# Shaping a minibinder for phosphoglycerate mutase

The target is phosphoglycerate mutase from Paenibacillus.

Target sequence: MNFREAKLKVYKDIYYSFPDGESTISAQGRAIKTIVKILNEYREKKIVIGTHGDIMTLILNYFNNQFDFEFWESTSMPDIYKLEFKNHELKEVKRLWLE

Starting binder: QTIGDNSDPVVVRLPDSGRPDDEPEPPEIDPERLAARIAEAWRRRGVDVSAERLARPFRQAKPGAGVFLNGPVSLSAALRRALRRQ

This is the structural model for those sequences.
């Protein structure tokens, strides 16, 4: 199984985990818990949030399931997005990275 | 790239227009220094981007919205280097 096929598998079955890995649903839960804390703590501050792997996609996916494996595959390395929240809901997603 | 290597998000605070008084100052870093540190760390991982391209969205950060950076190197490493005195 190549890397792309393995990644697709964990997006199609969010409870599946490879040996020594973490399931998609578990990783998403940790990311959302952390993001909510950050957004509450820094409500009136300007912040940059660094992510690695597919955590940014999982955060987006939590709020709108159209952000899935195909979105993850479409992101560049590196990439930059602005995510705007209101009342704990995602209001705007804007890509700030241009090639 | 490792399957399931999903490190927790790392936050970096950018400067406000005001300054705190006697309160402990939380760590923050100006957009130019943050961009330079990230560009350097990423270059070592084979990602060649200019610090200016990174700094532009950082300068445009606003309260209520996060600038989400996705890259090959955890921002924690870049933040530790940025906060160390050189």
């Amino acid at each position: 199984m190549n890397f792309r096929e393995a990644k697709l598998k964990v997006y199609k079955d969010i409870y599946y985990s490879f040996p020594d890995g973490e399931s998609t649903i578990s990783a998403q839960g940790r990311a959302i818990k952390t993001i909510v804390k950050i957004l509450n703590e820094y409500r009136e501050k300007k912040i940059v949030i660094g992510t690695h792997g597919d955590i940014m996609t999982l955060i987006l996916n939590y709020f709108n399931n159209q952000f899935d494996f195909e979105f993850w595959e479409s992101t560049s390395m590196p990439d930059i997005y602005k995510l705007e929240f209101k009342n704990h809901e995602l209001k705007e997603v804007k890509r700030l990275w241009l090639e | 790239q490792t399957i399931g290597d999903n490190s927790d998000p790392v936050v970096v605070r950018l400067p406000d227009s005001g300054r705190p008084d006697d309160e402990p100052e939380p760590p923050e870093i100006d957009p130019e220094r943050l961009a330079a540190r990230i560009a350097e760390a990423w270059r070592r991982r084979g990602v060649d981007v200019s610090a200016e391209r990174l700094a532009r969205p950082f300068r445009q950060a606003k309260p209520g919205a996060g600038v989400f950076l996705n890259g090959p190197v955890s921002l924690s490493a870049a933040l530790r280097r940025a906060l160390r005195r050189q």

All structures and outcomes here are computed predictions, and none has been confirmed by experiment.

## Helix contacts and the second strand

Q: The binder's Trp42, in its first helix, rests against target Pro78. What does W42F do?

A: It is expected to hurt. Phe42 touches target Met77 and Pro78, but contacts elsewhere disappear, including a backbone hydrogen bond to target Phe85. The smaller ring may change how the binder settles.

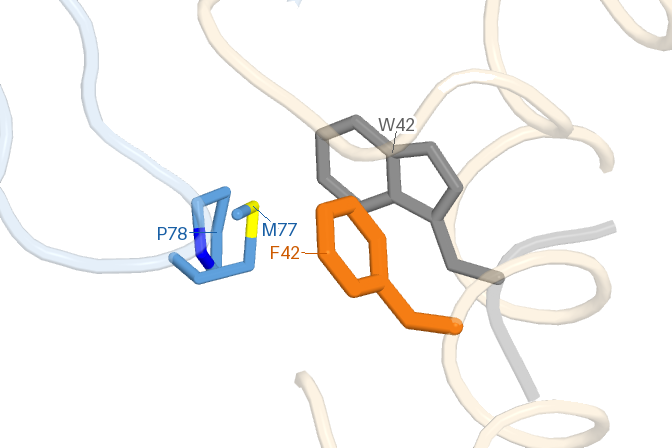
W42F, with the old side chain in gray, the new in orange, and target Met77 and Pro78 in blue. In every panel, a dashed line is a polar contact in that particular model; some don't hold up in repeat predictions, and the text doesn't count them.

Q: Binder Pro57, in the second helix, touches target Ile80 and Leu96, while Leu69, in the second strand, touches target Val48 and Ile80. How does P57A with L69F fare?

A: This is a large predicted loss. The candidate has no reliable placement on the target, so contacts cannot show which mutation is responsible.

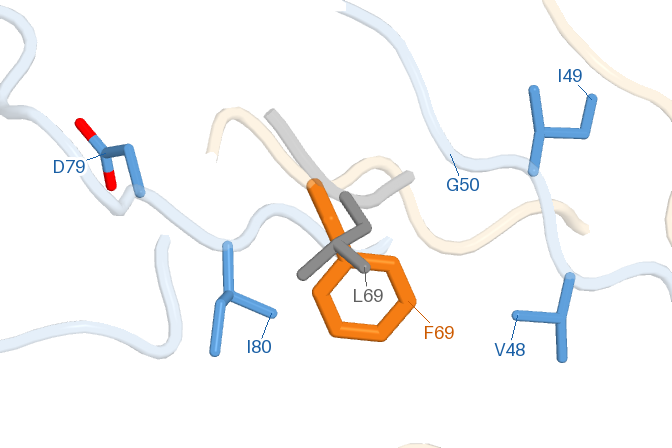
L69F near target Val48, Ile49 and Ile80.

Q: Binder loop residue Ile3 meets target Phe3, Ala6, Lys7 and Phe18, and the second strand's Asn70 meets target Met56 and Asp79. What about I3L with N70E?

A: The pair is predicted to diminish binding sharply, and no dependable pose emerges. Burying a charge beside target Met56 could be costly, though N70E is not tested alone.

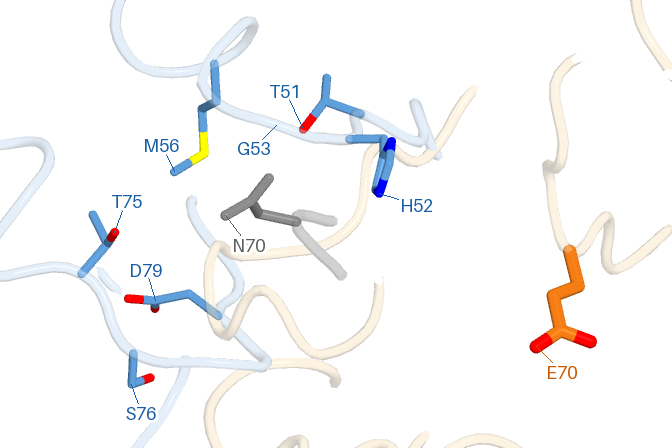
N70E laid onto the earlier pose, near target Thr51, Met56 and Asp79.

## The loops and the paired strands

Q: Binder Asp16, in the loop after the first strand, forms a salt bridge with target Lys45. What follows from D16G?

A: It is expected to help, and this candidate replaces the start as the working design. Gly16 only grazes target Lys46, but binder Ser17 now lies against target Lys45. Glycine's flexibility may allow a loop shape worth more than the exposed salt bridge.

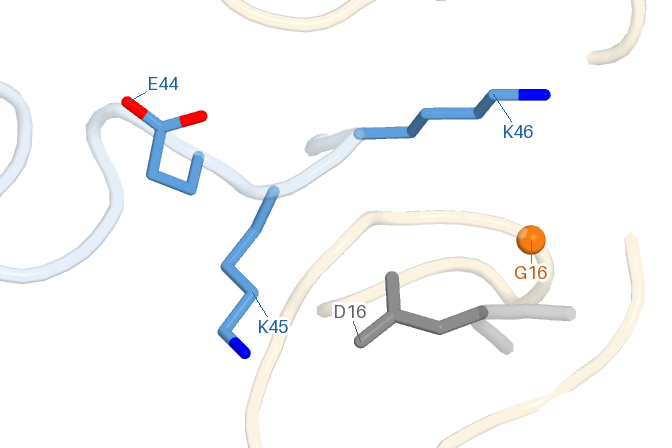
D16G beside target Glu44, Lys45 and Lys46.

Q: Along the binder's second strand and just beyond, Gly66, Asn70 and Gly71 make backbone hydrogen bonds to target Leu83, Asp79 and Thr51, respectively. What happens when G66L, N70V and G71M join W42F, next to target Pro78?

A: A large predicted gain brings all four into the working design. Those backbone bonds survive, and Leu66 adds contacts with target Ile35, Leu39, Ile47, Ile49 and Phe85. Val70 fits against target Gly53, Met56, Met77 and Asp79, Met71 covers target Gly50, and Phe42 stays on target Pro78.

Extra nonpolar burial along an already paired strand is the likely reason. No single mutation can take the credit, and W42F alone is a predicted loss.

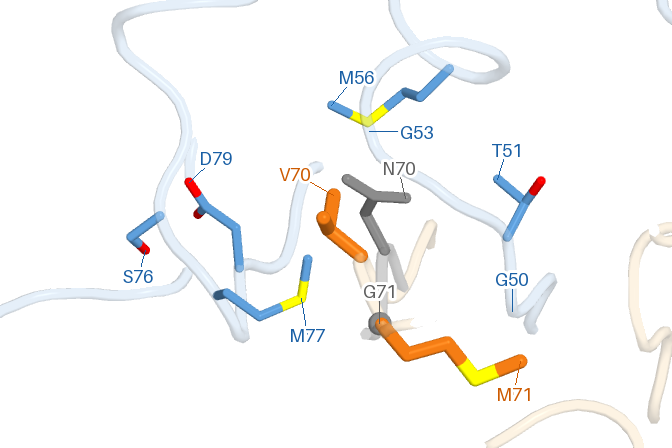
N70V and G71M among target Gly50, Thr51, Met56 and Met77.

Q: Binder loop residue Gly4 skims target Glu22, while the second helix's Arg53 lies on target Trp97 and hydrogen-bonds to target Leu98's backbone. What comes of G4L with R53E?

A: Together they are expected to hurt. Leu4 reaches the target's Val10, Thr24 and Asp54, while Glu53 stays on target Trp97 but loses the hydrogen bond. That loss, or a negative charge near target Glu99, may outweigh the added packing.

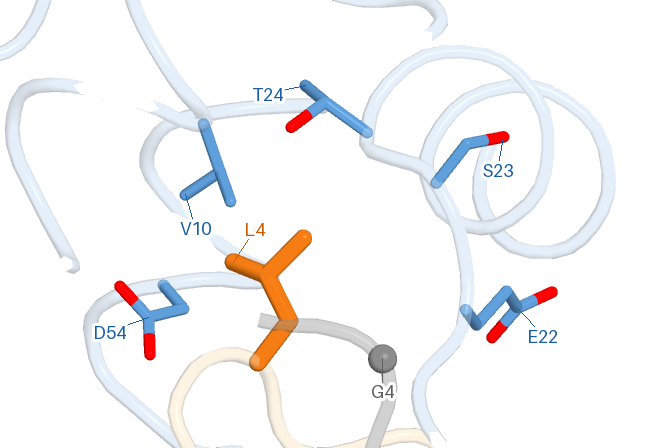
G4L near target Val10, Glu22, Thr24 and Asp54.

Q: In the binder's loops, Gln1 hydrogen-bonds to target His52 and Gly16 brushes target Lys46. How do Q1M and G16Y fare?

A: The result is a predicted loss. Met1 finds no lasting partner, Tyr16 meets target His52, and the binder shifts, breaking its first strand's backbone bond to target Gly50. The loop may accommodate tyrosine poorly, although Q1M could also contribute.

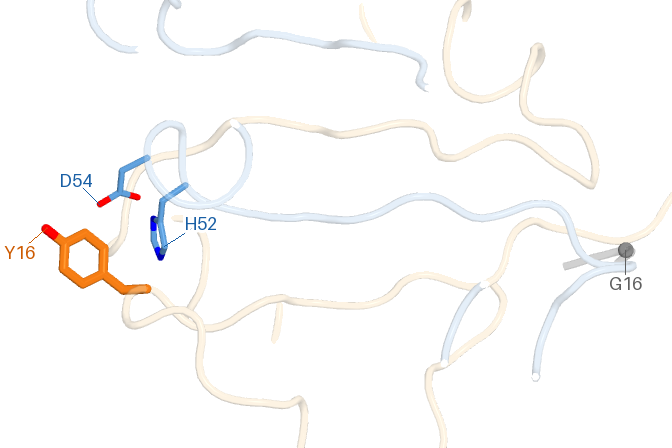
G16Y near target His52 and Asp54, with the old binder laid onto the new pose.

Q: Binder Pro9, just before the first strand, lightly touches target Ile49, Gly50 and Thr51, while Leu75 in the third helix has no consistent target contact. What do P9L and L75F do?

A: They are predicted to boost binding, and both enter the working design. Leu9 nestles against target Ala31, Thr34, Ile49 and Thr51, and binder Ile3 gains contacts with target Thr34, Lys37 and Tyr42. Phe75 has no steady partner either, so leucine filling space between the target's helix and strand is the likelier, though unproven, explanation.

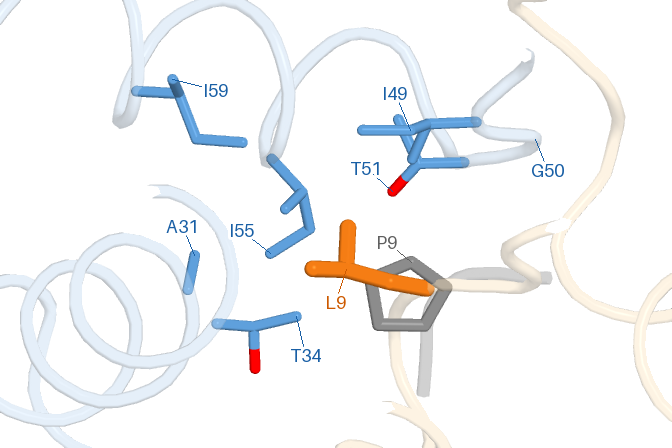
P9L among target Ala31, Thr34, Ile49 and Thr51.

Q: Binder loop residues Asp8 and Val49 contact the target through an Arg30 salt bridge and Pro78 and Trp97 packing, respectively. In the binder's strands, Leu14 touches target Lys46 and Val48, and Leu66 sits by target Ile35 and Phe85. What about D8N, L14I, V49I and L66E?

A: This candidate is expected to hurt badly. It docks differently: Asn8 bonds to target Lys46, Ile14 moves to target Gly50, and Ile49 and Glu66 of the binder make little or no contact. A charge would suit Leu66's hydrophobic site poorly, but the other mutations may share the blame.

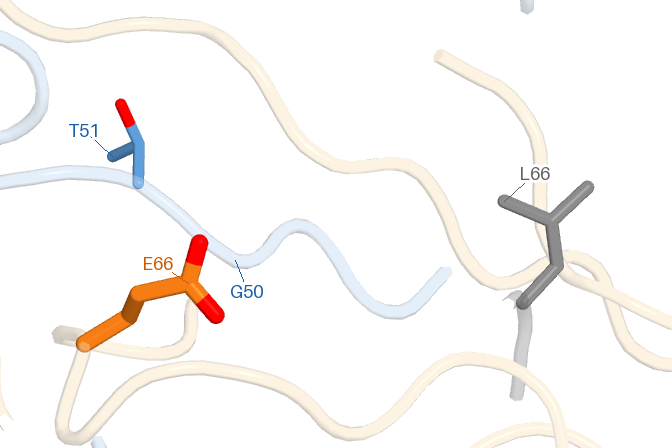
L66E near target Gly50 and Thr51, with the old binder laid onto the new pose.

Q: Besides its salt bridge, binder Asp8 touches target Ile55. Arg53 and Leu54 in the binder's second helix lean on target Trp97, and its loop residue Pro72 on target Met77. What do D8Y, R53N, L54F and P72T bring?

A: They bring a steep predicted loss. The pose shifts, leaving Tyr8 just grazing target Lys46. Asn53 and Thr72 retain their packing, and Phe54 adds target Pro78 and Ile80. Losing the salt bridges from Asp8 to target Arg30 and from Arg53 to target Glu99 may matter more.

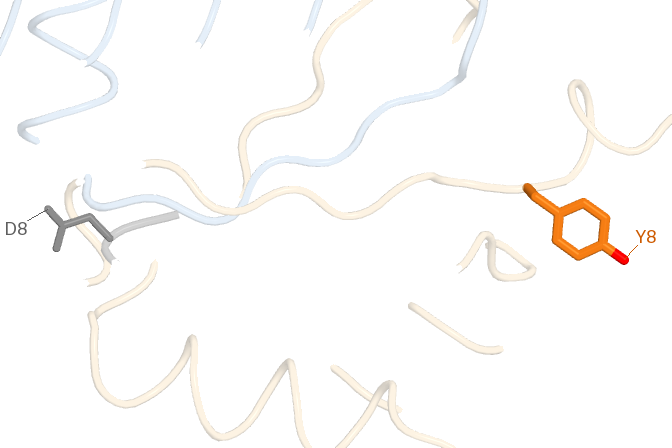
D8Y, with the old binder laid onto the new pose and no target residue close enough to draw.

Q: Binder Gly64, in the loop before the second strand, shares a backbone hydrogen bond with target Arg43. What does G64D change?

A: Predicted binding is about the same, so the working design keeps glycine. Asp64 gives up that bond and only skims target Glu84 and Phe85, perhaps remaining exposed enough to tolerate a charge.

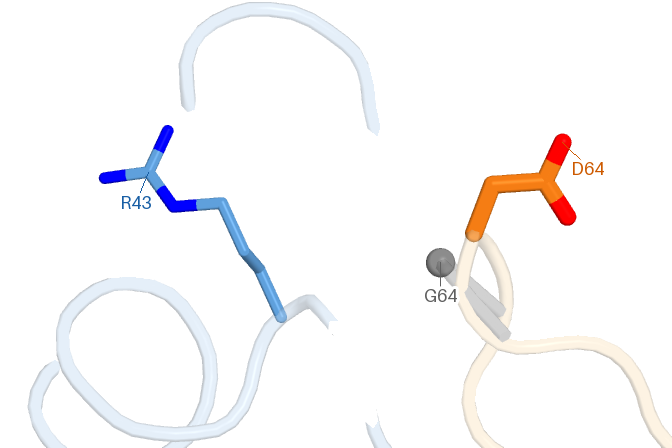
G64D with target Arg43.

## Side chains on and around the shared sheet

Q: In the binder's first strand, Val12 pairs with and presses on target Val48. Binder Val49 and Arg53 touch target Trp97, and binder Ala61 brushes target Lys46. How do V12F, V49A, R53F and A61G fare?

A: They are predicted to diminish binding greatly. Without a trustworthy pose, crowding by Phe12 and the loss of Arg53's polar contacts are only possible causes.

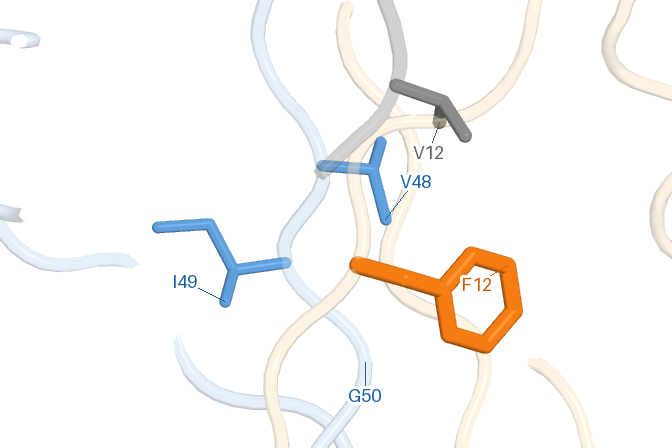
V12F laid onto the earlier pose, beside target Val48, Ile49 and Gly50.

Q: Binder loop residue Pro26 rests on target Tyr42, and the binder's own Phe42 on target Met77 and Pro78. What follows from P26Y with F42M?

A: The combination is expected to hurt. Tyr26 keeps the same partner, but Met42 loses target Met77, and binder Ile3 leaves target Thr34 and Tyr42. Thinner packing may outweigh a new salt bridge from binder Glu25 to target Lys37.

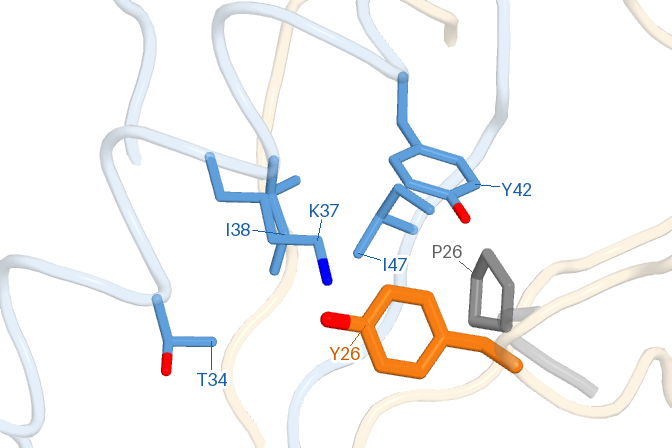
P26Y near target Lys37, Ile38 and Tyr42.

Q: Binder Leu14 pairs its backbone with target Lys46 and lies against that residue and target Val48. What does L14F do?

A: No real change is predicted, and leucine stays. Phe14 makes the same contacts, suggesting that the site has room for a ring but offers it nothing extra.

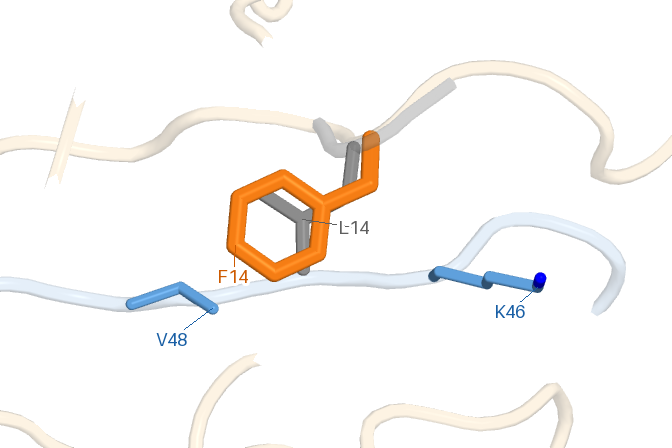
L14F beside target Lys46 and Val48.

Q: Binder Val70 sits among target Gly53, Met56, Met77 and Asp79. What about V70I?

A: Expected binding holds about level, so valine remains. Ile70 keeps those neighbours and adds target His52. Both branched side chains seem to fill the site adequately.

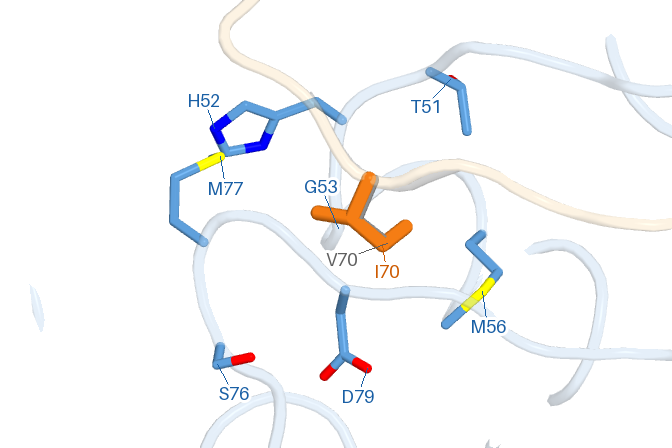
V70I among target His52, Gly53, Met56, Met77 and Asp79.

Q: Target Lys45 lies near the like charge of binder Arg13 and forms a salt bridge with binder Asp21. Binder Arg53 holds target Trp97 through Glu99, and the second strand's Val67 pairs with target Ile47 and Ile49. What comes of R13K, D21E, R53Y and V67P?

A: The predicted loss is large. In a different pose, Lys13 lands by target Met56 and Asp79, Glu21 moves to target Gly21 and Glu22, and Tyr53 disengages. Pro67 makes only faint contact. Proline lacks the backbone NH used in strand pairing, making it a plausible cause among the four.

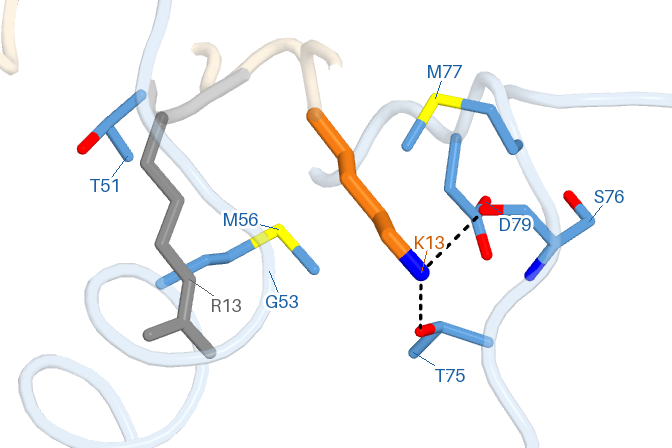
R13K near target Met56, Ser76 and Asp79, with the old binder laid onto the new pose.

Q: Binder Ile3 touches target Thr34, Lys37 and Tyr42, while the second strand's Phe68 sits among target Ile49, Thr51, Met56, Ile59 and Leu83. How do I3M and F68Y fare?

A: They are expected to hurt severely. Met3 loses target Thr34 and Tyr68 keeps the same neighbours, so the contacts explain little. Burying a hydroxyl in a mostly nonpolar pocket is one possible cost.

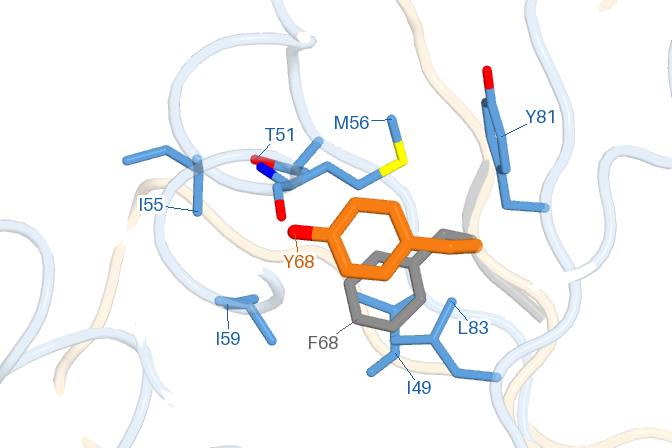
F68Y among target Ile49, Met56, Ile59 and Leu83.

## The interface as a whole

The best design is the candidate that adds P9L and L75F to D16G, W42F, G66L, N70V and G71M, a large predicted gain over the start.

Final binder: QTIGDNSDLVVVRLPGSGRPDDEPEPPEIDPERLAARIAEAFRRRGVDVSAERLARPFRQAKPGALVFLVMPVSFSAALRRALRRQ

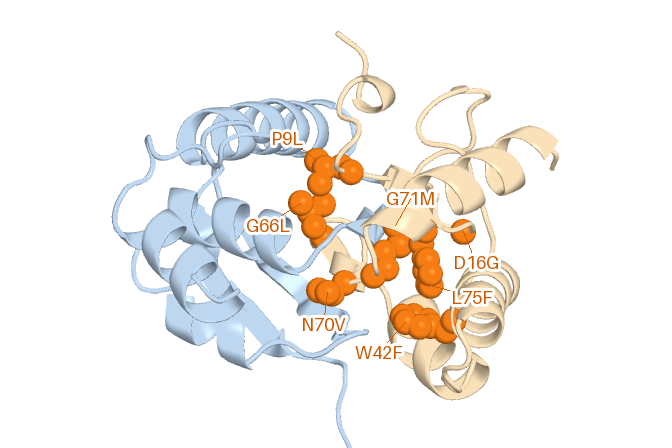
The final complex, with the target in pale blue, the binder in pale orange, and side chains that differ from the start as orange spheres.

The predictions favor a binder whose strands, at positions 10 to 14 and 66 to 70, pair with the target's backbone along Lys46 to Thr51 and Asp79 to Leu83. On and beside those strands they favor nonpolar side chains: leucine at 9 and 66, phenylalanine at 68, valine or isoleucine at 70, methionine at 71, and leucine or phenylalanine at 14. Around that core, they favor glycine at binder position 16 and keeping Asp8 and Arg53 opposite target Arg30 and Glu99.

They disfavor candidates with a negative charge at binder position 66 or 70, a hydroxyl at 68, proline at 67, or an aromatic ring at 12 or 69. Most of these preferences are inferred from mutations made together, so the broad pattern is the safer guide: preserve the strand pairing and fill the neighbouring hydrophobic sites with nonpolar side chains that fit.